# A minibinder against an abalone collagen XII-like protein

The target was a collagen alpha-1(XII) chain-like protein from Haliotis, possibly a single domain of it: MRIWQLLMVLGLFHIRKASAKRVCGQKKFDILIVEDVSNSIGKLQYSSVKRFEQQMLGDLEINSRGINIAFMVFSVNARVVFQLNAYSNNRSAVLAAVNAQVHEGGASTHIGEAIKLANDDVFTGRNGDRPDADNMVIFFTDAYGTDDDKLVVAANIGYLQSKSEVFVVHSKGPGETANRNATISALASDPDNSHAFSVYNSNAFNAFMQKVRAMHCESLY

The starting design was an 88-residue minibinder: FKVEDVPEEEYSKLSDKGREALLKYKDKIEELVEKVKAQGGNKPASASIKIDNIEIHVRRFSDGRIYIYVFKITDGNPEQLLKIVIPA

The site combined a target helix bearing Gly158, Tyr159, Gln161, Ser162 and Lys163 with an acidic flank that included Asp132, Asp134 and Glu165. The binder's strands laid Glu55, Tyr69, Phe71 and Pro78 against the helix. Its Pro44, Arg59, Phe61, Ser62 and Arg65 met the flank, while its Lys83 paired with target Asp190.

Structures and effects on binding were all computed, not measured. Each variant was made from, and compared with, the incumbent, the best design up to that point. Residues numbered above 88 always belong to the target.

## The helix face and its acidic flank

The first variant put glutamine in place of Arg59, glycine in place of Ser62 and tyrosine in place of Phe71. Predicted affinity decreased sharply. Arg59 had hydrogen-bonded to the target backbone at Ala133 and Lys163; in a shifted pose, the shorter glutamine reached Ser162 instead. Gly62 lost serine's bonds to target Lys27 and Asp134, and new backbone bonds from Tyr71 to the helix apparently did not compensate.

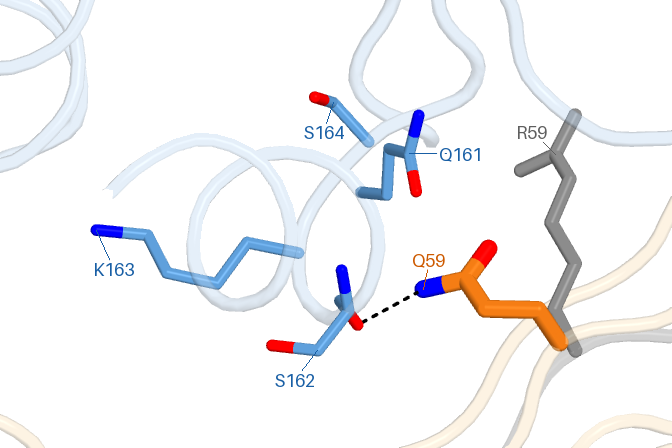
Glutamine in place of Arg59 near target Ser162 and Lys163, with the old side chain gray, the new one orange and target residues blue. Dashes in these pictures mark polar contacts in a single prediction; the text goes by what most predictions agree on, which may be fewer bonds.

Arginine in place of Ser62, phenylalanine in place of Tyr69 and alanine in place of Phe71 were predicted to impair binding severely. Arg62 gained a salt bridge to Asp134, but Ala71 lost the ring's packing against Gly158, Tyr159 and Ser162, and Phe69 lacked the hydroxyl for bonding to Gln161. Glycine leaves room on a helix surface, which alanine was probably too small to fill.

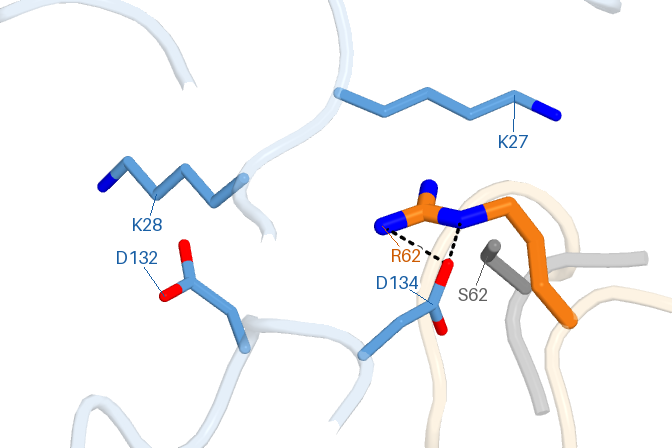
Arginine in place of Ser62, beside target Lys27 and Asp134.

With glutamate in place of Asp63 and methionine in place of Gln80, computed binding went down. Glu63 touched Pro191 but brought its negative charge near target Glu165, a likely repulsion, and the pose shifted. Met80, like the glutamine before it, only grazed Gly158.

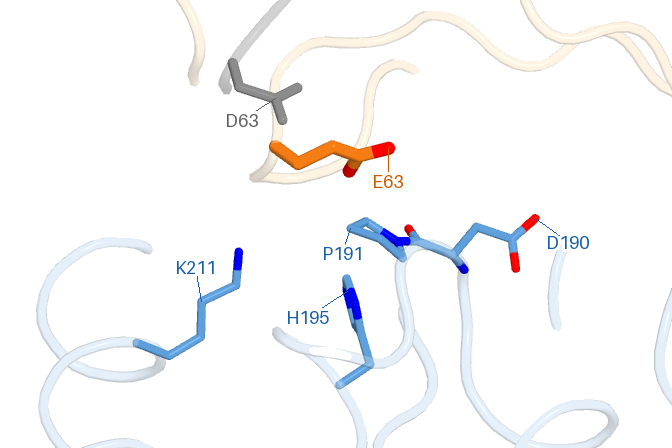
Glutamate in place of Asp63, with target Asp190 and Pro191.

A variant with isoleucine in place of Phe61, phenylalanine in place of Tyr69 and glutamate in place of Lys83 was inferior by the score. The binder settled elsewhere, with Ile61 against target Val76, Ala107 and Ser108, and Phe69 against Asp148 and Val152. Position 83, its charge reversed, exchanged Asp190 for Lys116. So different a pose said little about any single substitution.

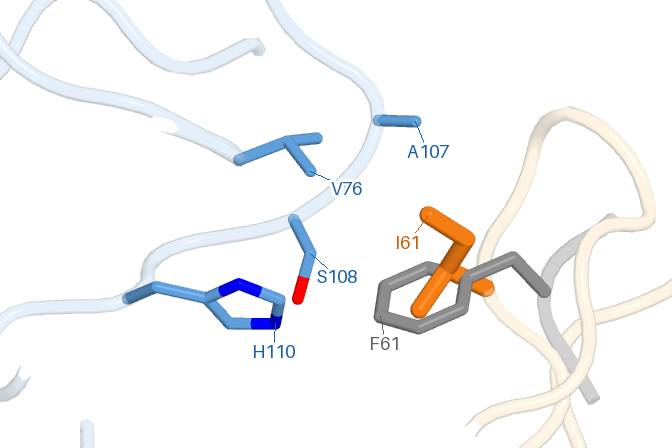
Isoleucine in place of Phe61, with target Val76, Ala107 and Ser108.

Glycine in place of Asp63, glutamate in place of Phe71 and threonine in place of Pro78 were expected to reduce affinity greatly. The binder could not be placed reliably, so its new contacts were unknown. Phe71 and Pro78 had both rested on target Tyr159, and a carboxylate plausibly suited that aromatic surface poorly.

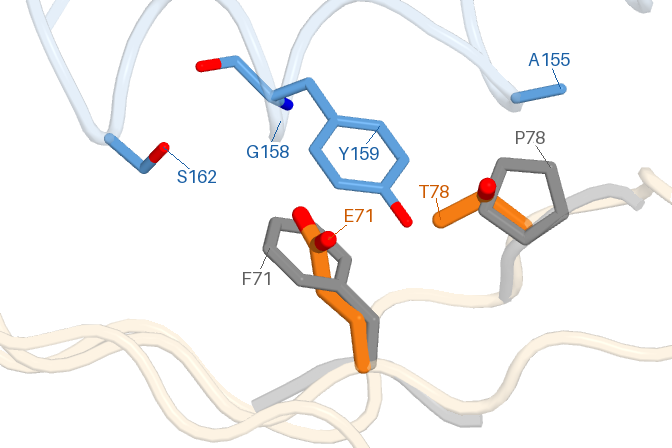
Glutamate in place of Phe71 and threonine in place of Pro78, laid onto the earlier pose near target Gly158 and Tyr159.

Computed binding went down steeply with glutamine in place of Arg59 and arginine in place of Tyr69. Gln59 again lost arginine's backbone partners, bonding this time to Gln161 as the binder shifted. Arg69 lay along Gln161 and Ser162 without tyrosine's hydrogen bond or its contact with Gly158. Either substitution could have been costly.

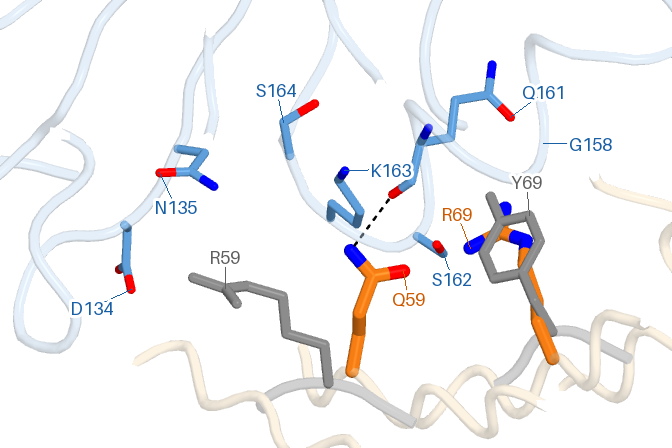
Glutamine in place of Arg59 and arginine in place of Tyr69, with target Gln161, Ser162 and Lys163.

The next variant carried phenylalanine in place of Glu55, lysine in place of Phe61 and tyrosine in place of Arg65. It was far inferior by the score, and no trustworthy pose emerged to explain why. The replaced residues had supplied a hydrogen bond to Tyr159, packing on the acidic flank and a salt bridge to Glu165.

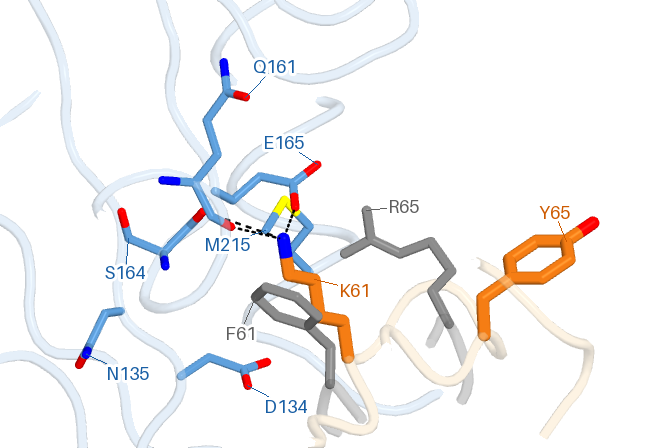
Lysine in place of Phe61 and tyrosine in place of Arg65, with target Asp134 and Glu165.

Tryptophan in place of both Tyr69 and Phe71 was predicted to impair binding strongly. Trp71 kept the helix contacts and added a hydrogen bond to Ser162, but Trp69 touched only Ser162, giving up Gly158 and Gln161. Binder Arg59 also lost its bond to Ala133. Two bulky rings side by side may have fitted the helix poorly.

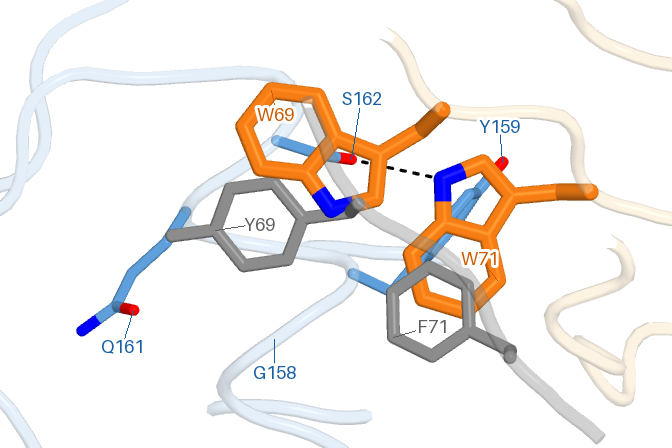
Tryptophan in place of Tyr69 and Phe71, with target Gly158, Tyr159, Gln161 and Ser162.

## Around target Tyr159 and Asp134

With leucine in place of Val3, lysine in place of Ser48 and isoleucine in place of His57, predicted affinity decreased greatly. Positions 3 and 48 had no lasting target contact before or after, while Ile57 rested on Tyr159, which histidine had only brushed. Binder Phe61 lost Glu165 and Tyr69 lost its bond to Gln161, but the contacts did not fully explain so large a drop.

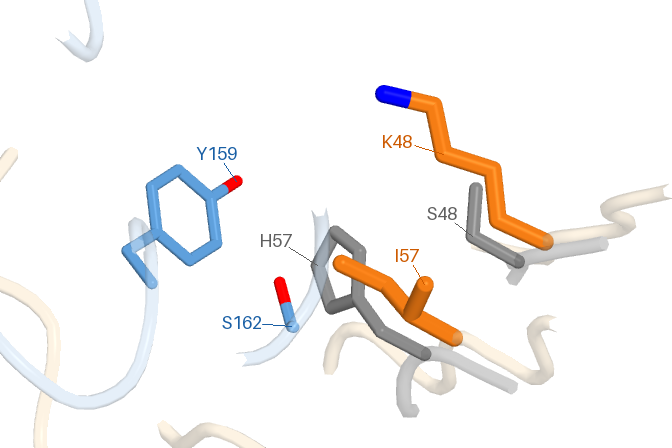
Isoleucine in place of His57 and lysine in place of Ser48, with target Tyr159 and Ser162.

Tyrosine in place of both Pro44 and Phe71 was expected to reduce affinity substantially. Proline had nestled against the target stretch from Asp132 to Asp134; Tyr44 lay instead on Glu165, Ala214 and Met215. Tyr71 kept its packing and bonded to the helix backbone, but in the shifted pose Arg59 lost contacts with Ala133 and Lys163. As in the first variant, extra hydrogen bonds at position 71 did not ensure a gain.

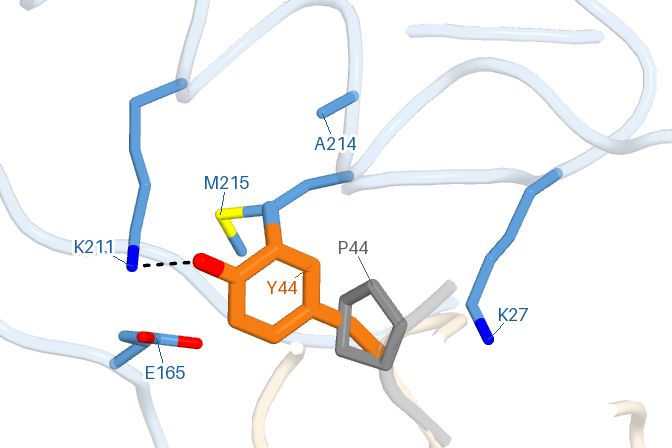
Tyrosine in place of Pro44, with target Glu165, Ala214 and Met215.

Phenylalanine in place of His57 and threonine in place of Ser62 sent computed binding far down. Phe57 settled on target Tyr159 while binder Glu55 stopped packing there, suggesting competition for that ring. Thr62 kept the bonds to Asp134 but lost the backbone bond to target Lys27, and Phe61 came away from Glu165.

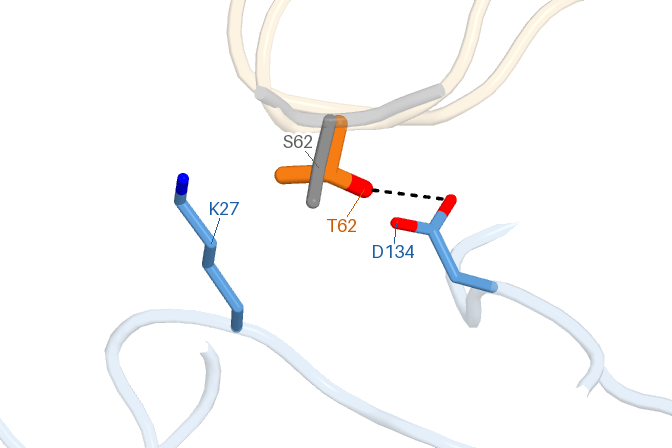
Threonine in place of Ser62, beside target Lys27 and Asp134.

## Around target Glu165 and the neighbouring loops

Leucine in place of both Ser62 and Arg65, with serine in place of Pro78, was predicted to impair binding. The pose shifted, and position 62 left Asp134 for a partly nonpolar patch formed by Glu165, Phe167, Lys211 and Met215. Ser78 still touched Tyr159. Leu65 could not keep arginine's salt bridge to Glu165, a loss that may have helped outweigh the new packing.

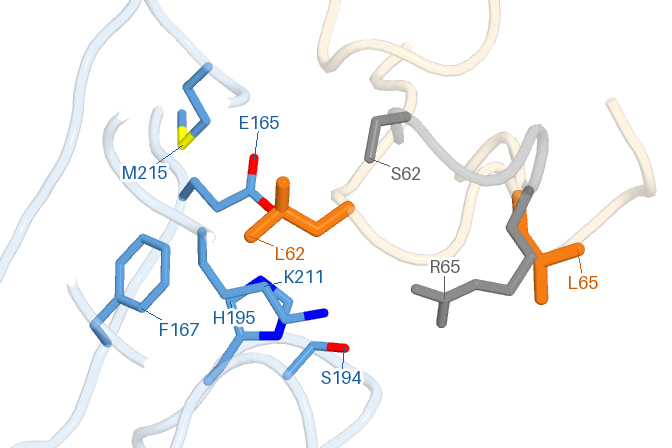
Leucine in place of Ser62 and Arg65, with target Glu165, Phe167, Lys211 and Met215.

Leucine in place of Glu55, histidine in place of Arg59 and proline in place of Phe61 made a variant far inferior by the score. It docked differently: His59 bonded to Asp120, Pro61 lay on Tyr159, and Leu55 hardly reached the target. All three sat in the binder's second strand, which proline, lacking a backbone amide hydrogen, may have disturbed.

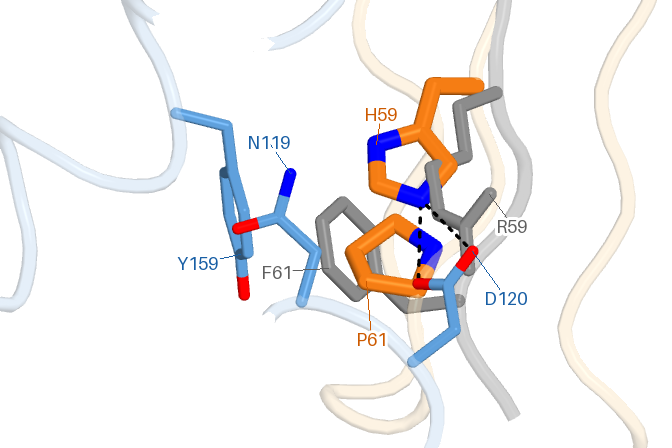
Histidine in place of Arg59 and proline in place of Phe61, with target Asp120 and Tyr159.

Arginine in place of Phe61 and tryptophan in place of Tyr69 left predicted affinity essentially unchanged, and the starting design remained the incumbent. In a shifted pose, Arg61 bonded to the backbone of Gln161 and lay against Glu165 and Ser189, while Trp69 covered Gln161 and Ser162. Binder Pro44 traded Asp132 and Ala133 for target Lys27 and Met215. Gains and losses appeared to balance.

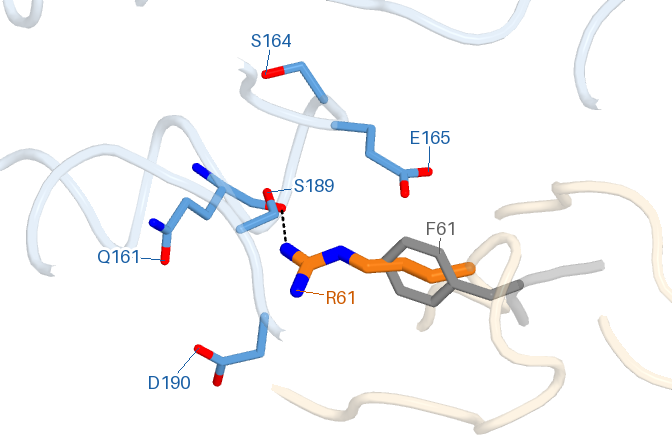
Arginine in place of Phe61, with target Gln161, Glu165 and Ser189.

With arginine in place of Pro44, methionine in place of Glu55 and tyrosine in place of Ser62, computed binding went down sharply. Arg44 formed a salt bridge with Asp134, but Met55 touched Tyr159 without glutamate's hydrogen bond. Tyr62 moved to Ser194 and Lys211, and Arg59 lost its bond to Ala133. Once more, pairing a new arginine with Asp134 was not enough.

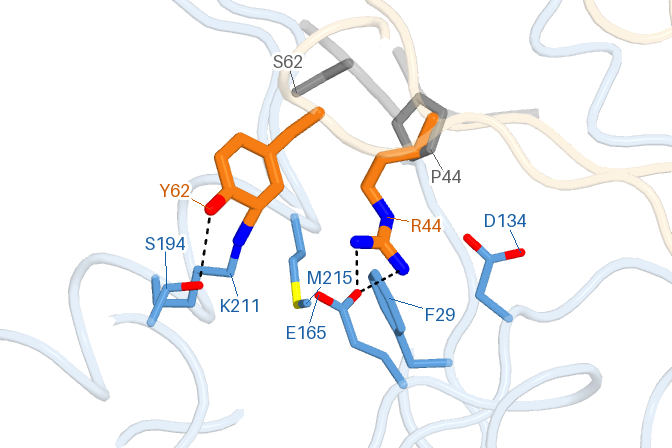
Arginine in place of Pro44 and tyrosine in place of Ser62, with target Asp134, Ser194 and Lys211.

Valine in place of His57, threonine in place of Ser62 and arginine in place of Lys83 were expected to reduce affinity greatly. Arg83 preserved the salt bridge to Asp190, and Val57 touched Ser162. However, the binder shifted, and Thr62 exchanged serine's bonds to target Lys27 and Asp134 for a bond to Lys211. The loop seemed to have lost its anchorage with little packing in return.

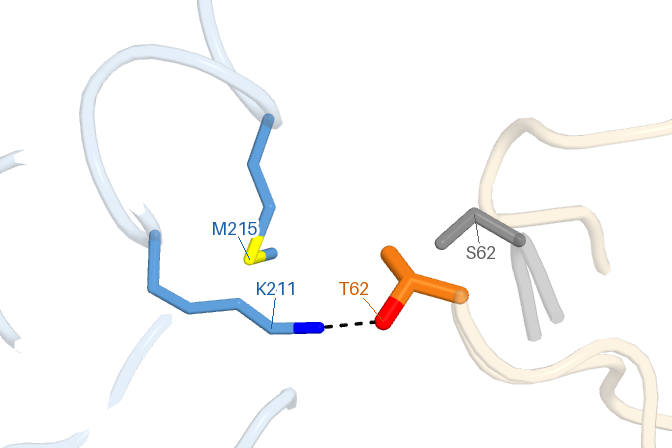
Threonine in place of Ser62, near target Lys211 and Met215.

Histidine in place of Ser62, tryptophan in place of Tyr69 and alanine in place of Val85 were predicted to improve binding, and all three passed into the new incumbent. In a shifted pose, His62 hydrogen-bonded to Glu165 through both backbone and side chain, and nestled among Phe167, Ser194, His195, Lys211 and Met215. A compact polar ring plausibly suited this mixed surface. Trp69 covered Gln161 and Ser162, while position 85 stayed clear of the target. His62 was the likeliest contributor, though it was never tested alone.

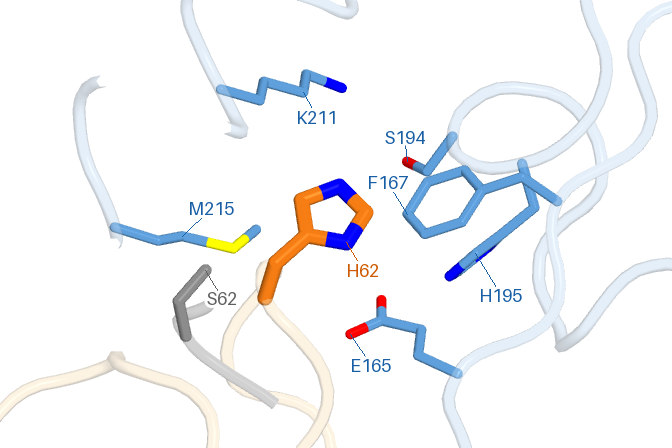
Histidine in place of Ser62, with target Glu165, Phe167, His195 and Met215.

On that background, leucine in place of Asn42 and glycine in place of Phe61 increased predicted affinity, and both were kept. Leu42 reached target His216, where asparagine had made no stable contact. Gly61 gave up the ring's packing on Glu165 and Ser189. Meanwhile, the backbones of binder Lys43 and Ala45 bonded to target Lys27 and Asp134, respectively, and Pro44 returned to Asp132. Leucine's packing, the room left by glycine, or both may have let this loop settle.

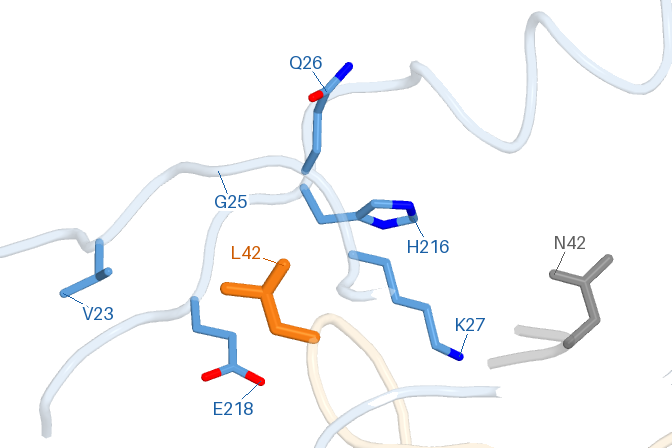
Leucine in place of Asn42, with target Lys27, His216 and Glu218.

## The interface as a whole

The best design carried Leu42, Gly61, His62, Trp69 and Ala85, and was far superior to the start by the score: FKVEDVPEEEYSKLSDKGREALLKYKDKIEELVEKVKAQGGLKPASASIKIDNIEIHVRRGHDGRIYIWVFKITDGNPEQLLKIAIPA

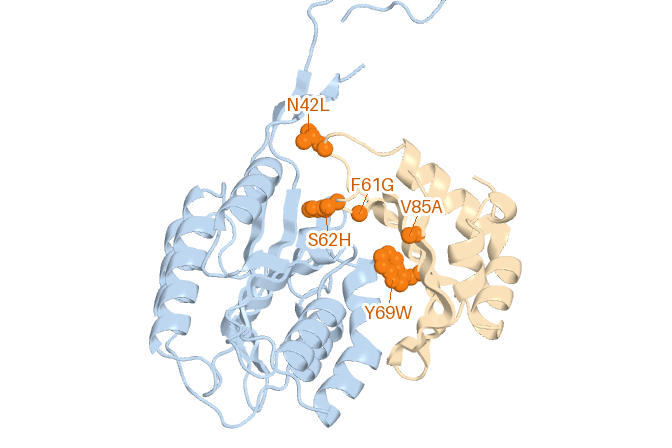
The final complex, with the target pale blue, the binder pale orange and side chains that differ from the start as orange spheres.

At the target helix, the predictions favored aromatic cover. In the confidently modelled final interface, binder Phe71 lay over Gly158, Tyr159 and Ser162, with Trp69 beside it, while Glu55, Ile73 and Pro78 surrounded target Tyr159.

On the flank, they favored a long, positive side chain at position 59, where arginine finally bonded to the target backbone and paired with Glu165. They also favored a compact polar ring at 62, a positive charge at 83 facing Asp190, and nonpolar Leu42 together with Gly61, with the Pro44 loop bonding to the target through its backbone.

The predictions argued against replacing Pro44, Glu55, His57, Arg59 or Phe71, although each was changed only alongside other residues. They also discouraged paired tryptophans at 69 and 71, an acidic side chain reaching toward Glu165, and new salt bridges or hydrogen bonds gained at the expense of existing packing.